Substitutions in an antibody Fv directed at a bacterial glutamine amidotransferase

The binder covers a surface of bacterial glutamine amidotransferase made up of two helices, several neighbouring strands and the loops around them. It is an antibody Fv whose heavy chain lies mainly over the helices and whose light chain lies over strands and loops. All structures and binding effects described here are computed predictions, and experiments might show something different.

Target sequence: MLGICYGCQLLNVWRGGSLYQHLPDLEHVQLRHQRRQREESVPRHFVRIEPHSKLAQILGMEQTEVVSAHHQAIREPGKNLKVVACSPDSVVEAVEDPSLPFFIGVQWHPERDPDAPATRALFRAFVRACLEE

Starting design: VH: QVQLVQSGAEVKKPGSSVKVSCKASGYTFVFYLIHWVRQAPGQGLEWIGWISPLVGTTEYNEKFKGKATITADESTNTAYMELSSLRSEDTAVYYCARFDSDRGEDYWGQGTLVTVSS VL: DIQMTQSPSTLSASVGDRVTITCRSSQSVKFGEYFDDLEWYQQKPGKAPKLLIYKASNLVSGVPARFSGSGSGTEFTLTISSLQPDDFATYYCFQDGGSSKTFGQGTKVEVK

Folding the sequences together gives this model.
Amino acid sequence: MLGICYGCQLLNVWRGGSLYQHLPDLEHVQLRHQRRQREESVPRHFVRIEPHSKLAQILGMEQTEVVSAHHQAIREPGKNLKVVACSPDSVVEAVEDPSLPFFIGVQWHPERDPDAPATRALFRAFVRACLEE
Amino acid sequence: QVQLVQSGAEVKKPGSSVKVSCKASGYTFVFYLIHWVRQAPGQGLEWIGWISPLVGTTEYNEKFKGKATITADESTNTAYMELSSLRSEDTAVYYCARFDSDRGEDYWGQGTLVTVSS
Amino acid sequence: DIQMTQSPSTLSASVGDRVTITCRSSQSVKFGEYFDDLEWYQQKPGKAPKLLIYKASNLVSGVPARFSGSGSGTEFTLTISSLQPDDFATYYCFQDGGSSKTFGQGTKVEVK
Repeated sequence: MLGICYGCQLLNVWRGGSLYQHLPDLEHVQLRHQRRQREESVPRHFVRIEPHSKLAQILGMEQTEVVSAHHQAIREPGKNLKVVACSPDSVVEAVEDPSLPFFIGVQWHPERDPDAPATRALFRAFVRACLEE
Repeated sequence: QVQLVQSGAEVKKPGSSVKVSCKASGYTFVFYLIHWVRQAPGQGLEWIGWISPLVGTTEYNEKFKGKATITADESTNTAYMELSSLRSEDTAVYYCARFDSDRGEDYWGQGTLVTVSS
Repeated sequence: DIQMTQSPSTLSASVGDRVTITCRSSQSVKFGEYFDDLEWYQQKPGKAPKLLIYKASNLVSGVPARFSGSGSGTEFTLTISSLQPDDFATYYCFQDGGSSKTFGQGTKVEVK
């Protein structure tokens, strides 16, 4: 399973986790995670990926720049979900269930950055997981 | 059932090269990194680098850049590490490994002794 | 480059002793505010290493409960509460918090 942006948040709530409802209300959140009113483009920021996570292993990288368009994020991970990516301002950017062969949620928008190496790797891995079912 | 089986021991002369293989079975090869680690006789463990078989990206310990080349062949579920310009200091047991720290699992090859002597 | 320093390098102990091994990193190995990318391995002569502890304090399934890990940031401890004959081995800490991955130099636990 792969959850993208809102899909990542839904996976978390389905597993009994919680969400921050509005990231700008949090004092520690200093990066832009969505376009502000009057801005022409969505923000980009780096995420750090946990080295031994399934996500790091399928992407072949431990950090990447991502396109962000969300004002909510995971607060408490749901049952059996592990945090596997975060922003420099400690916003959760990905979760996975390590007990399953492929169960990953990413908070950013890989579909808005189709030529990025991380995007290509992520969707290639998802297709391979589907074919091996 | 996860297994990593390495190629056999090698005896090499200084200045030559060696290619060690690591054949994986019992899991989906492209979804996991393969790490290489060495241990010289009587010495500690040293991390050499890793490869992503899915995308072909690598990361190396700076000490081994230019010395080691890590590759993978997804059609045979096999990772390789080539060492160039061998010196006597390269005499060691070389391990391949697959780590999964989120599940607390590790799988190691049996090790390959590479002996470099004139 | 994150350096890992273990102490002691060699430790003589008897069966039943409490054994404590420390590992210090030159930089923090924390991943955000969530956990530490620090592992402990056991190695016996002629064999590959075996994972005991992951993320500083999590015991690997099947590893005896006498093993425990603690610490955060830059200082970590492996404890064997009551040493058994099977525990005479060399122990390594390993950091995975940076792009360069580093083992400690090892601690040999040998019979007194």

Numbering is sequential along each chain and follows no antibody scheme. Binder residues are labelled heavy or light, and all others belong to the target. Each mutant is built from and compared with the parent sequence, the best design up to that point.

1. The first mutant combines heavy D102Y, light G32I and light G98Y. Heavy D102, in CDR-H3, rests against P98 near the like-charged E96, while light G32 grazes R48 and C86 and light G98 grazes E62. Predicted binding is greatly reduced. No reliable bound structure emerges, so contacts cannot explain the loss, though large side chains may not fit where the glycines sit.

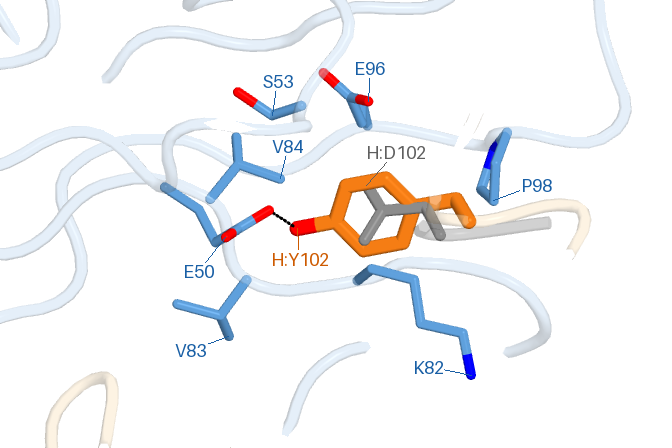
Heavy D102Y, with the old side chain in gray, the new one in orange and target residues including K82, E96 and P98 in blue. These views use one predicted model apiece and draw its polar contacts as dashes; the discussion ignores those that don't recur across predictions.

2. Heavy Y32N, heavy V55Y and light F31L alter three loops. Heavy Y32 touches Q57, heavy V55 touches A121, and light F31, in CDR-L1, lies across R48, I49, E50, V84, A85 and C86. This mutant is expected to be a much weaker binder. Its placement is uncertain; leucine may cover that broad patch less well than a flat ring, but its effect is not isolated.

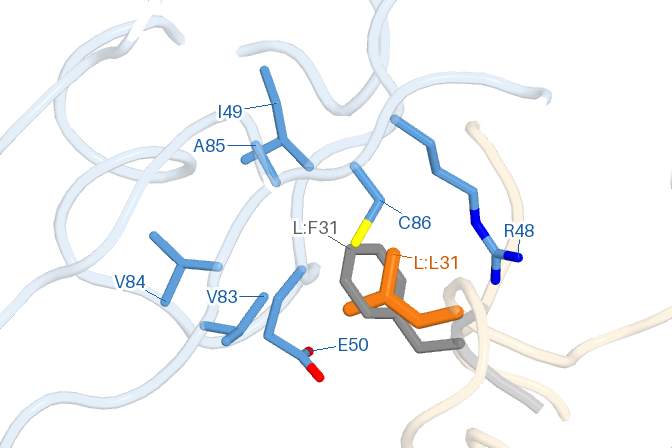
Light F31L beside target residues R48 to E50 and V83 to C86.

3. Heavy F31D replaces a CDR-H1 ring lying against I58, A125, R128 and A129 on the helices. It comes with light F31Y on the strand patch and light G97Y, where the glycine backbone hydrogen bonds to R48. The predicted effect is negative. Heavy D31 forms a salt bridge with R128, while heavy E74 loses its own. Light Y31 hydrogen bonds to the backbone of R48, V84 and C86, and light Y97 leans on R48. The new polar contacts may not repay the lost hydrophobic packing.

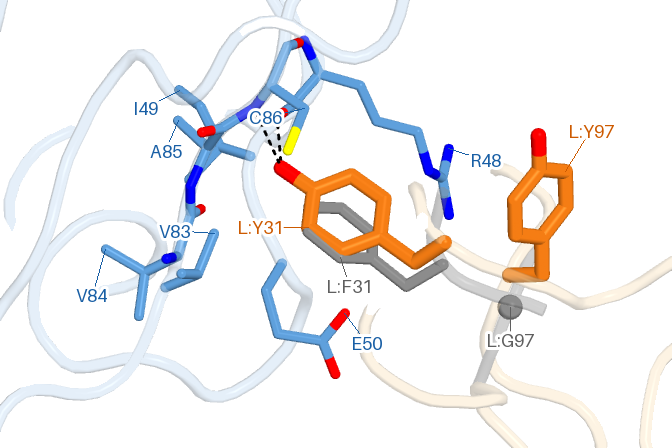
Light F31Y and light G97Y with target residues including R48, E50, V84 and C86.

4. In heavy W50L, light F35D and light G97E, the original residues contact G60, E50 and R48, respectively. The modelled interaction gets much weaker, and no dependable binding geometry is found. Two aromatic contacts are removed and an acid is introduced near the acidic E50, either of which could contribute.

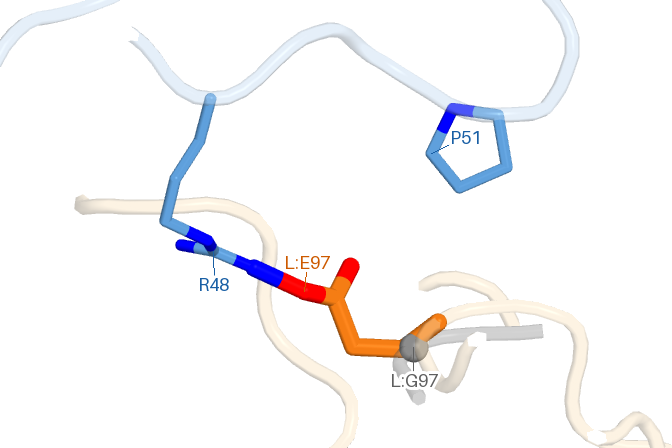
Light G97E with target residues R48 and P51.

5. Heavy L54V is paired with light G98R. Heavy L54, in CDR-H2, sits against I58, R124 and A125, whereas light G98 only brushes E62. The predicted effect is strongly negative. The complex is too uncertain to interpret, but valine may be too short to reach the helices, or CDR-L3 may need its glycine.

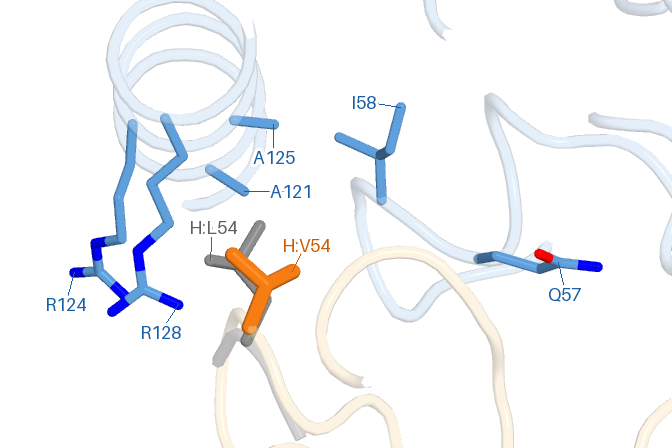
Heavy L54V with target residues including I58, R124 and A125.

6. Heavy H35Y changes a residue with no stable target contact. Light Y34P removes a ring that touches V83, C86 and V92 and hydrogen bonds to the S90 backbone. Predicted binding is essentially unchanged, and the parent sequence is kept. Heavy Y35 meets H52 with packing and a hydrogen bond, while light P34 makes no lasting contact, so a gain may offset a loss.

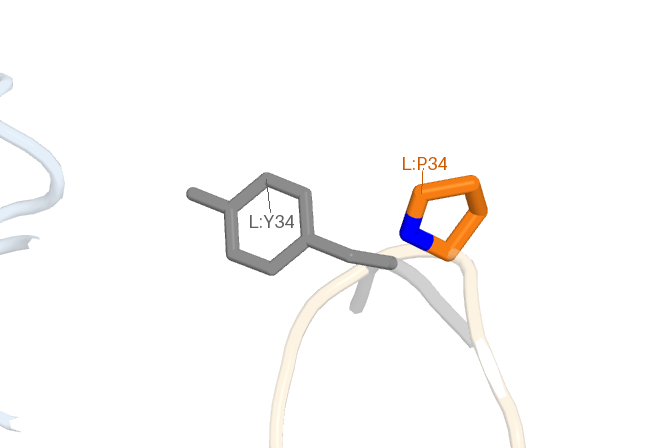
Light Y34P, with the old binder overlaid on the new pose and no target residue near enough to draw.

7. Light K30R and light F31A change neighbours in CDR-L1, where the lysine backbone bonds to R48 and the phenylalanine covers the strand patch. A much weaker binder is expected, with no well-defined complex. Arginine preserves the charge and could make the same backbone bond, which makes loss of the ring the likelier cause.

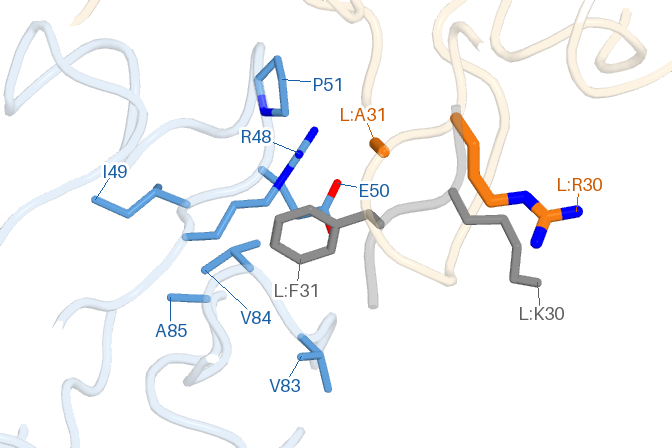
Light F31A and light K30R with target residues including R48, E50 and V84.

8. Heavy V30Y and heavy F99T accompany light G97Y. Heavy V30 has only marginal contact with R128, as does heavy F99 with H52 and Q57, and the light G97 backbone bonds to R48. Predicted binding is reduced. The new contacts cannot be assigned reliably. All mutants that replace light G97 fare worse, which suggests a preference for glycine, although each has other substitutions.

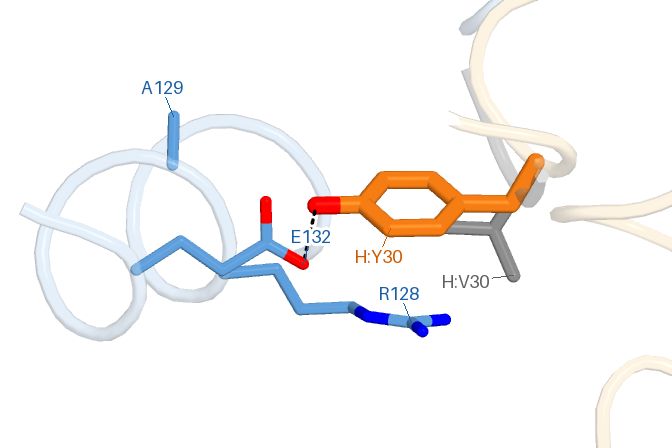
Heavy V30Y with target residues R128, A129 and E132.

9. This mutant carries light G32A, light D37L and light K101R. The glycine skims R48 and C86, the aspartate lies against the like-charged E50, and the lysine forms a salt bridge with E62. The modelled interaction stays about the same, and the substitutions are not retained. Light A32 touches C86, light L37 touches E50 and P51, and light R101 keeps the salt bridge. Repulsion at E50 may therefore cost little.

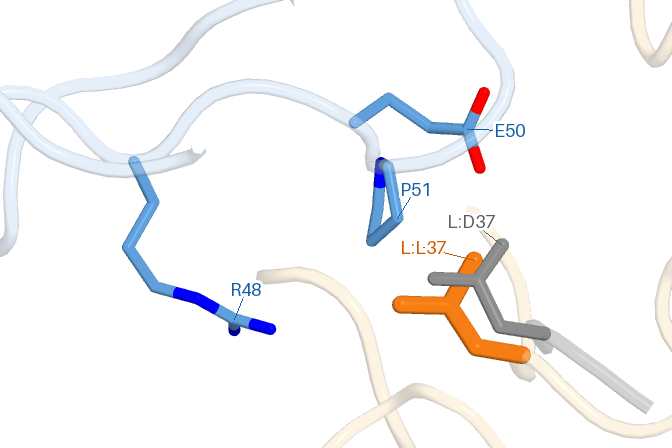
Light D37L with target residues R48, E50 and P51.

10. Light Y34I and light D37F replace the tyrosine on V83, C86 and V92 and the aspartate beside E50. The predicted effect is roughly neutral, so the parent sequence stands. Light I34 scarcely reaches V83, while light F37 rests on E50 and P51. Light K55 gains a salt bridge to E50, and light E39 loses its bond to H52. Gains and losses seem to balance.

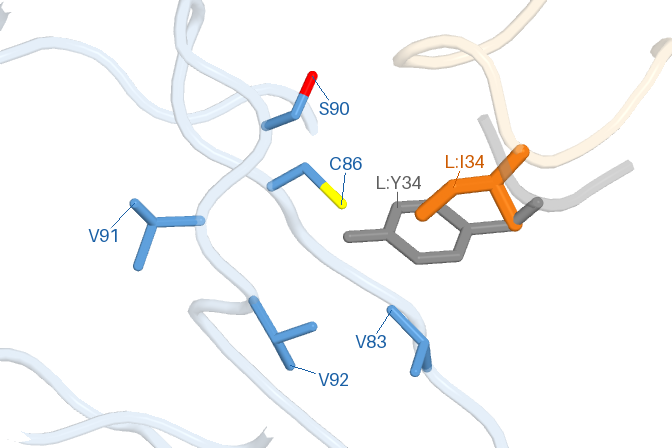
Light Y34I with target residues including V83, C86, S90 and V92.

11. Heavy L33I, heavy L54S and light Y34E are made together. The two leucines contact the helices, heavy L33 at Q57 and heavy L54 at I58, R124 and A125, and the tyrosine lies by V83 and V92. Predicted binding is sharply reduced, and the Fv has no convincing placement. As in mutant 5, shortening heavy L54 may give up useful nonpolar contact, though the other substitutions could also matter.

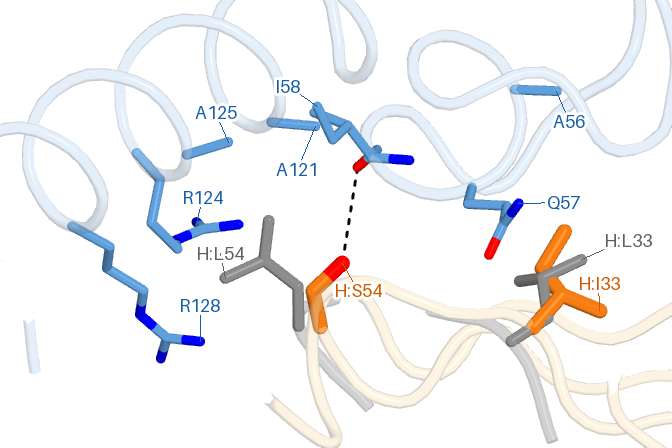
Heavy L54S and heavy L33I with target residues including Q57, I58, R124 and A125.

12. Heavy F31W, heavy L33M and heavy F99L are all hydrophobic exchanges. Heavy F31 lies on I58, A125, R128 and A129, heavy L33 contacts Q57, and heavy F99 just reaches H52 and Q57. The mutant is expected to be a stronger binder and becomes the parent sequence. Heavy W31 keeps the old ring's contacts and adds a hydrogen bond to E132. Heavy M33 extends over A56, Q57 and G60, and heavy L99 settles against H52. Heavy W50 and heavy S52 gain hydrogen bonds to E62 and the Q57 backbone, while heavy Y32 leaves Q57 and heavy L54 leaves R124. Unlike aspartate in mutant 3, tryptophan adds a polar bond while preserving the packing, which plausibly helps, but the gain belongs to the three substitutions as a set.

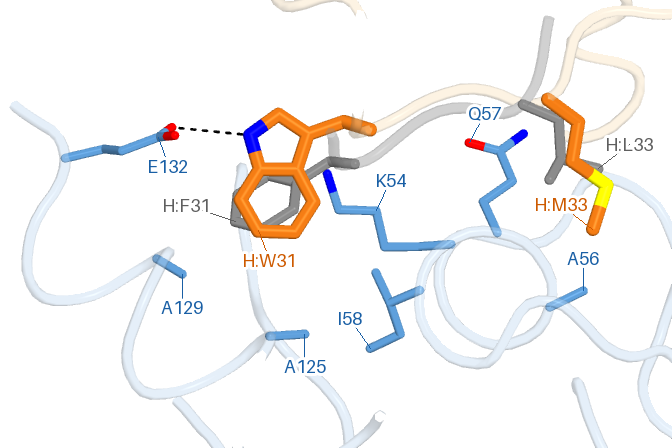
Heavy F31W and heavy L33M with target residues including A56, Q57, I58, A129 and E132.

13. Heavy D100S, light Y34G and light K55L are made in the new parent sequence. Heavy D100 lightly contacts H52 and Q57, light Y34 touches V83 and V92 and bonds to S90, and light K55 sits near the like-charged K82. The modelled interaction gets far weaker. With no trustworthy structure, the cause is unclear; glycine might loosen CDR-L1 in a way that proline and isoleucine do not.

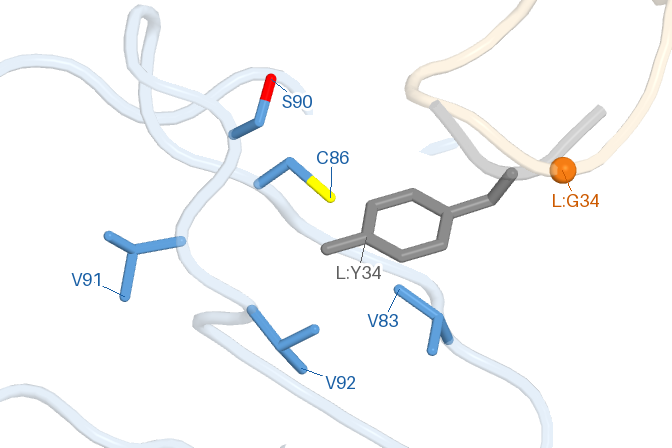
Light Y34G with target residues including V83, S90 and V92.

14. Heavy S101A and light D96T change two residues that hydrogen bond to H52. Light D96, in CDR-L3, also touches P51 and lies close to the acidic E62. Predicted binding is improved, and both substitutions pass into the parent sequence. Heavy A101 still rests on H52 and light T96 on P51, but neither keeps the hydrogen bond. Relief of repulsion with E62, or a lower cost of burying polar groups, may be responsible. That repulsion also disappears in mutant 9 without a net gain, so it may be only part of the explanation.

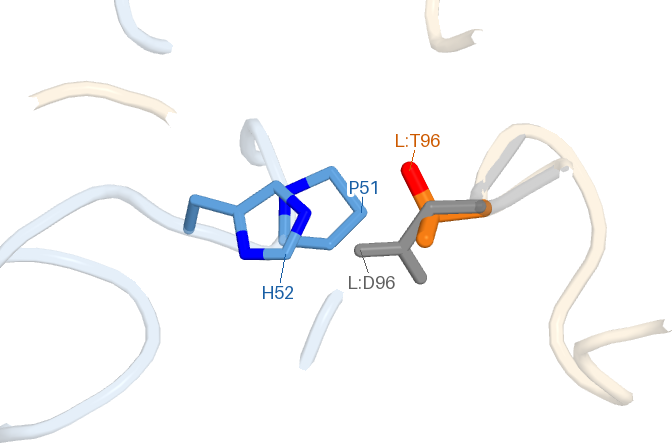
Light D96T with target residues P51 and H52.

15. Heavy D102F is combined with light F31E and light T96N. Heavy D102 now touches H52, bonds through its backbone to K82 and lies near E50 and E96. Light F31 covers the strand patch, and light T96 touches P51. The predicted effect is negative. Heavy F102 spreads over E50, H52, S53, K82, V84 and P98, and light N96 adds a backbone bond to R48, but light E31 retains only R48. Losing the light-chain ring probably outweighs the added contacts, though an aromatic at heavy 102 also features in the weaker mutant 1.

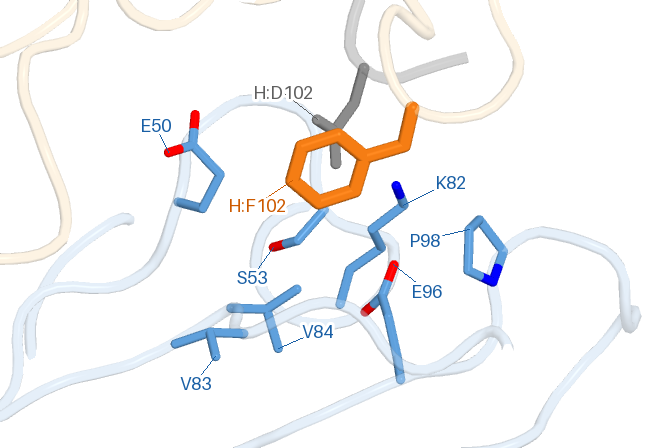
Heavy D102F with target residues including E50, S53, K82, V84 and P98.

The best design is mutant 14, which carries heavy F31W, heavy L33M, heavy F99L, heavy S101A and light D96T. It is expected to be a much stronger binder than the starting design, and its interface is predicted with moderate confidence.

Final design: VH: QVQLVQSGAEVKKPGSSVKVSCKASGYTFVWYMIHWVRQAPGQGLEWIGWISPLVGTTEYNEKFKGKATITADESTNTAYMELSSLRSEDTAVYYCARLDADRGEDYWGQGTLVTVSS VL: DIQMTQSPSTLSASVGDRVTITCRSSQSVKFGEYFDDLEWYQQKPGKAPKLLIYKASNLVSGVPARFSGSGSGTEFTLTISSLQPDDFATYYCFQTGGSSKTFGQGTKVEVK

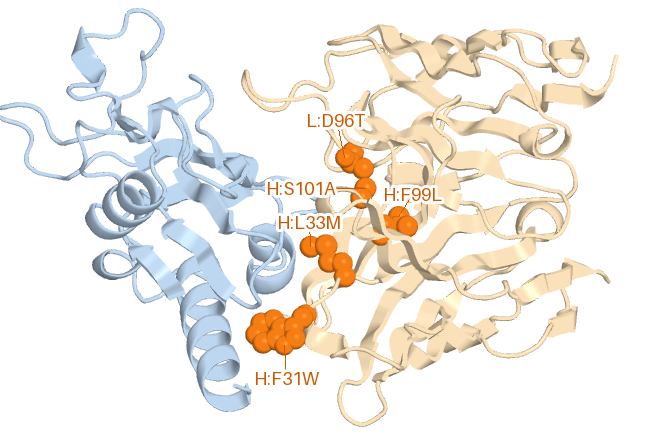
The final complex, with the target in pale blue, the binder in pale orange and side chains that differ from the start as orange spheres.

The predictions favor an aromatic anchor on each chain: tryptophan at heavy 31, against the helices and bonded to E132, and phenylalanine at light 31, across R48 to E50 and V84 to C86. Between them, they favor methionine at heavy 33 over A56 and Q57, and uncharged side chains around P51 and H52, namely leucine at heavy 99, alanine at heavy 101 and threonine at light 96. The best design also keeps leucine at heavy 54 against I58 and a positive charge at light 101 opposite E62.

Because substitutions always come in groups, advice on single positions is an inference. The predictions disfavor replacing light F31, even with tyrosine, shortening heavy L54, placing an acid at heavy 31, or putting large side chains at light G97 and light G98. Light 37 accepts hydrophobic residues without evident benefit, and light 34 tolerates proline or isoleucine when contacts are gained elsewhere. Overall, the modelled interface rewards added polar contacts when the hydrophobic packing of both anchors stays intact.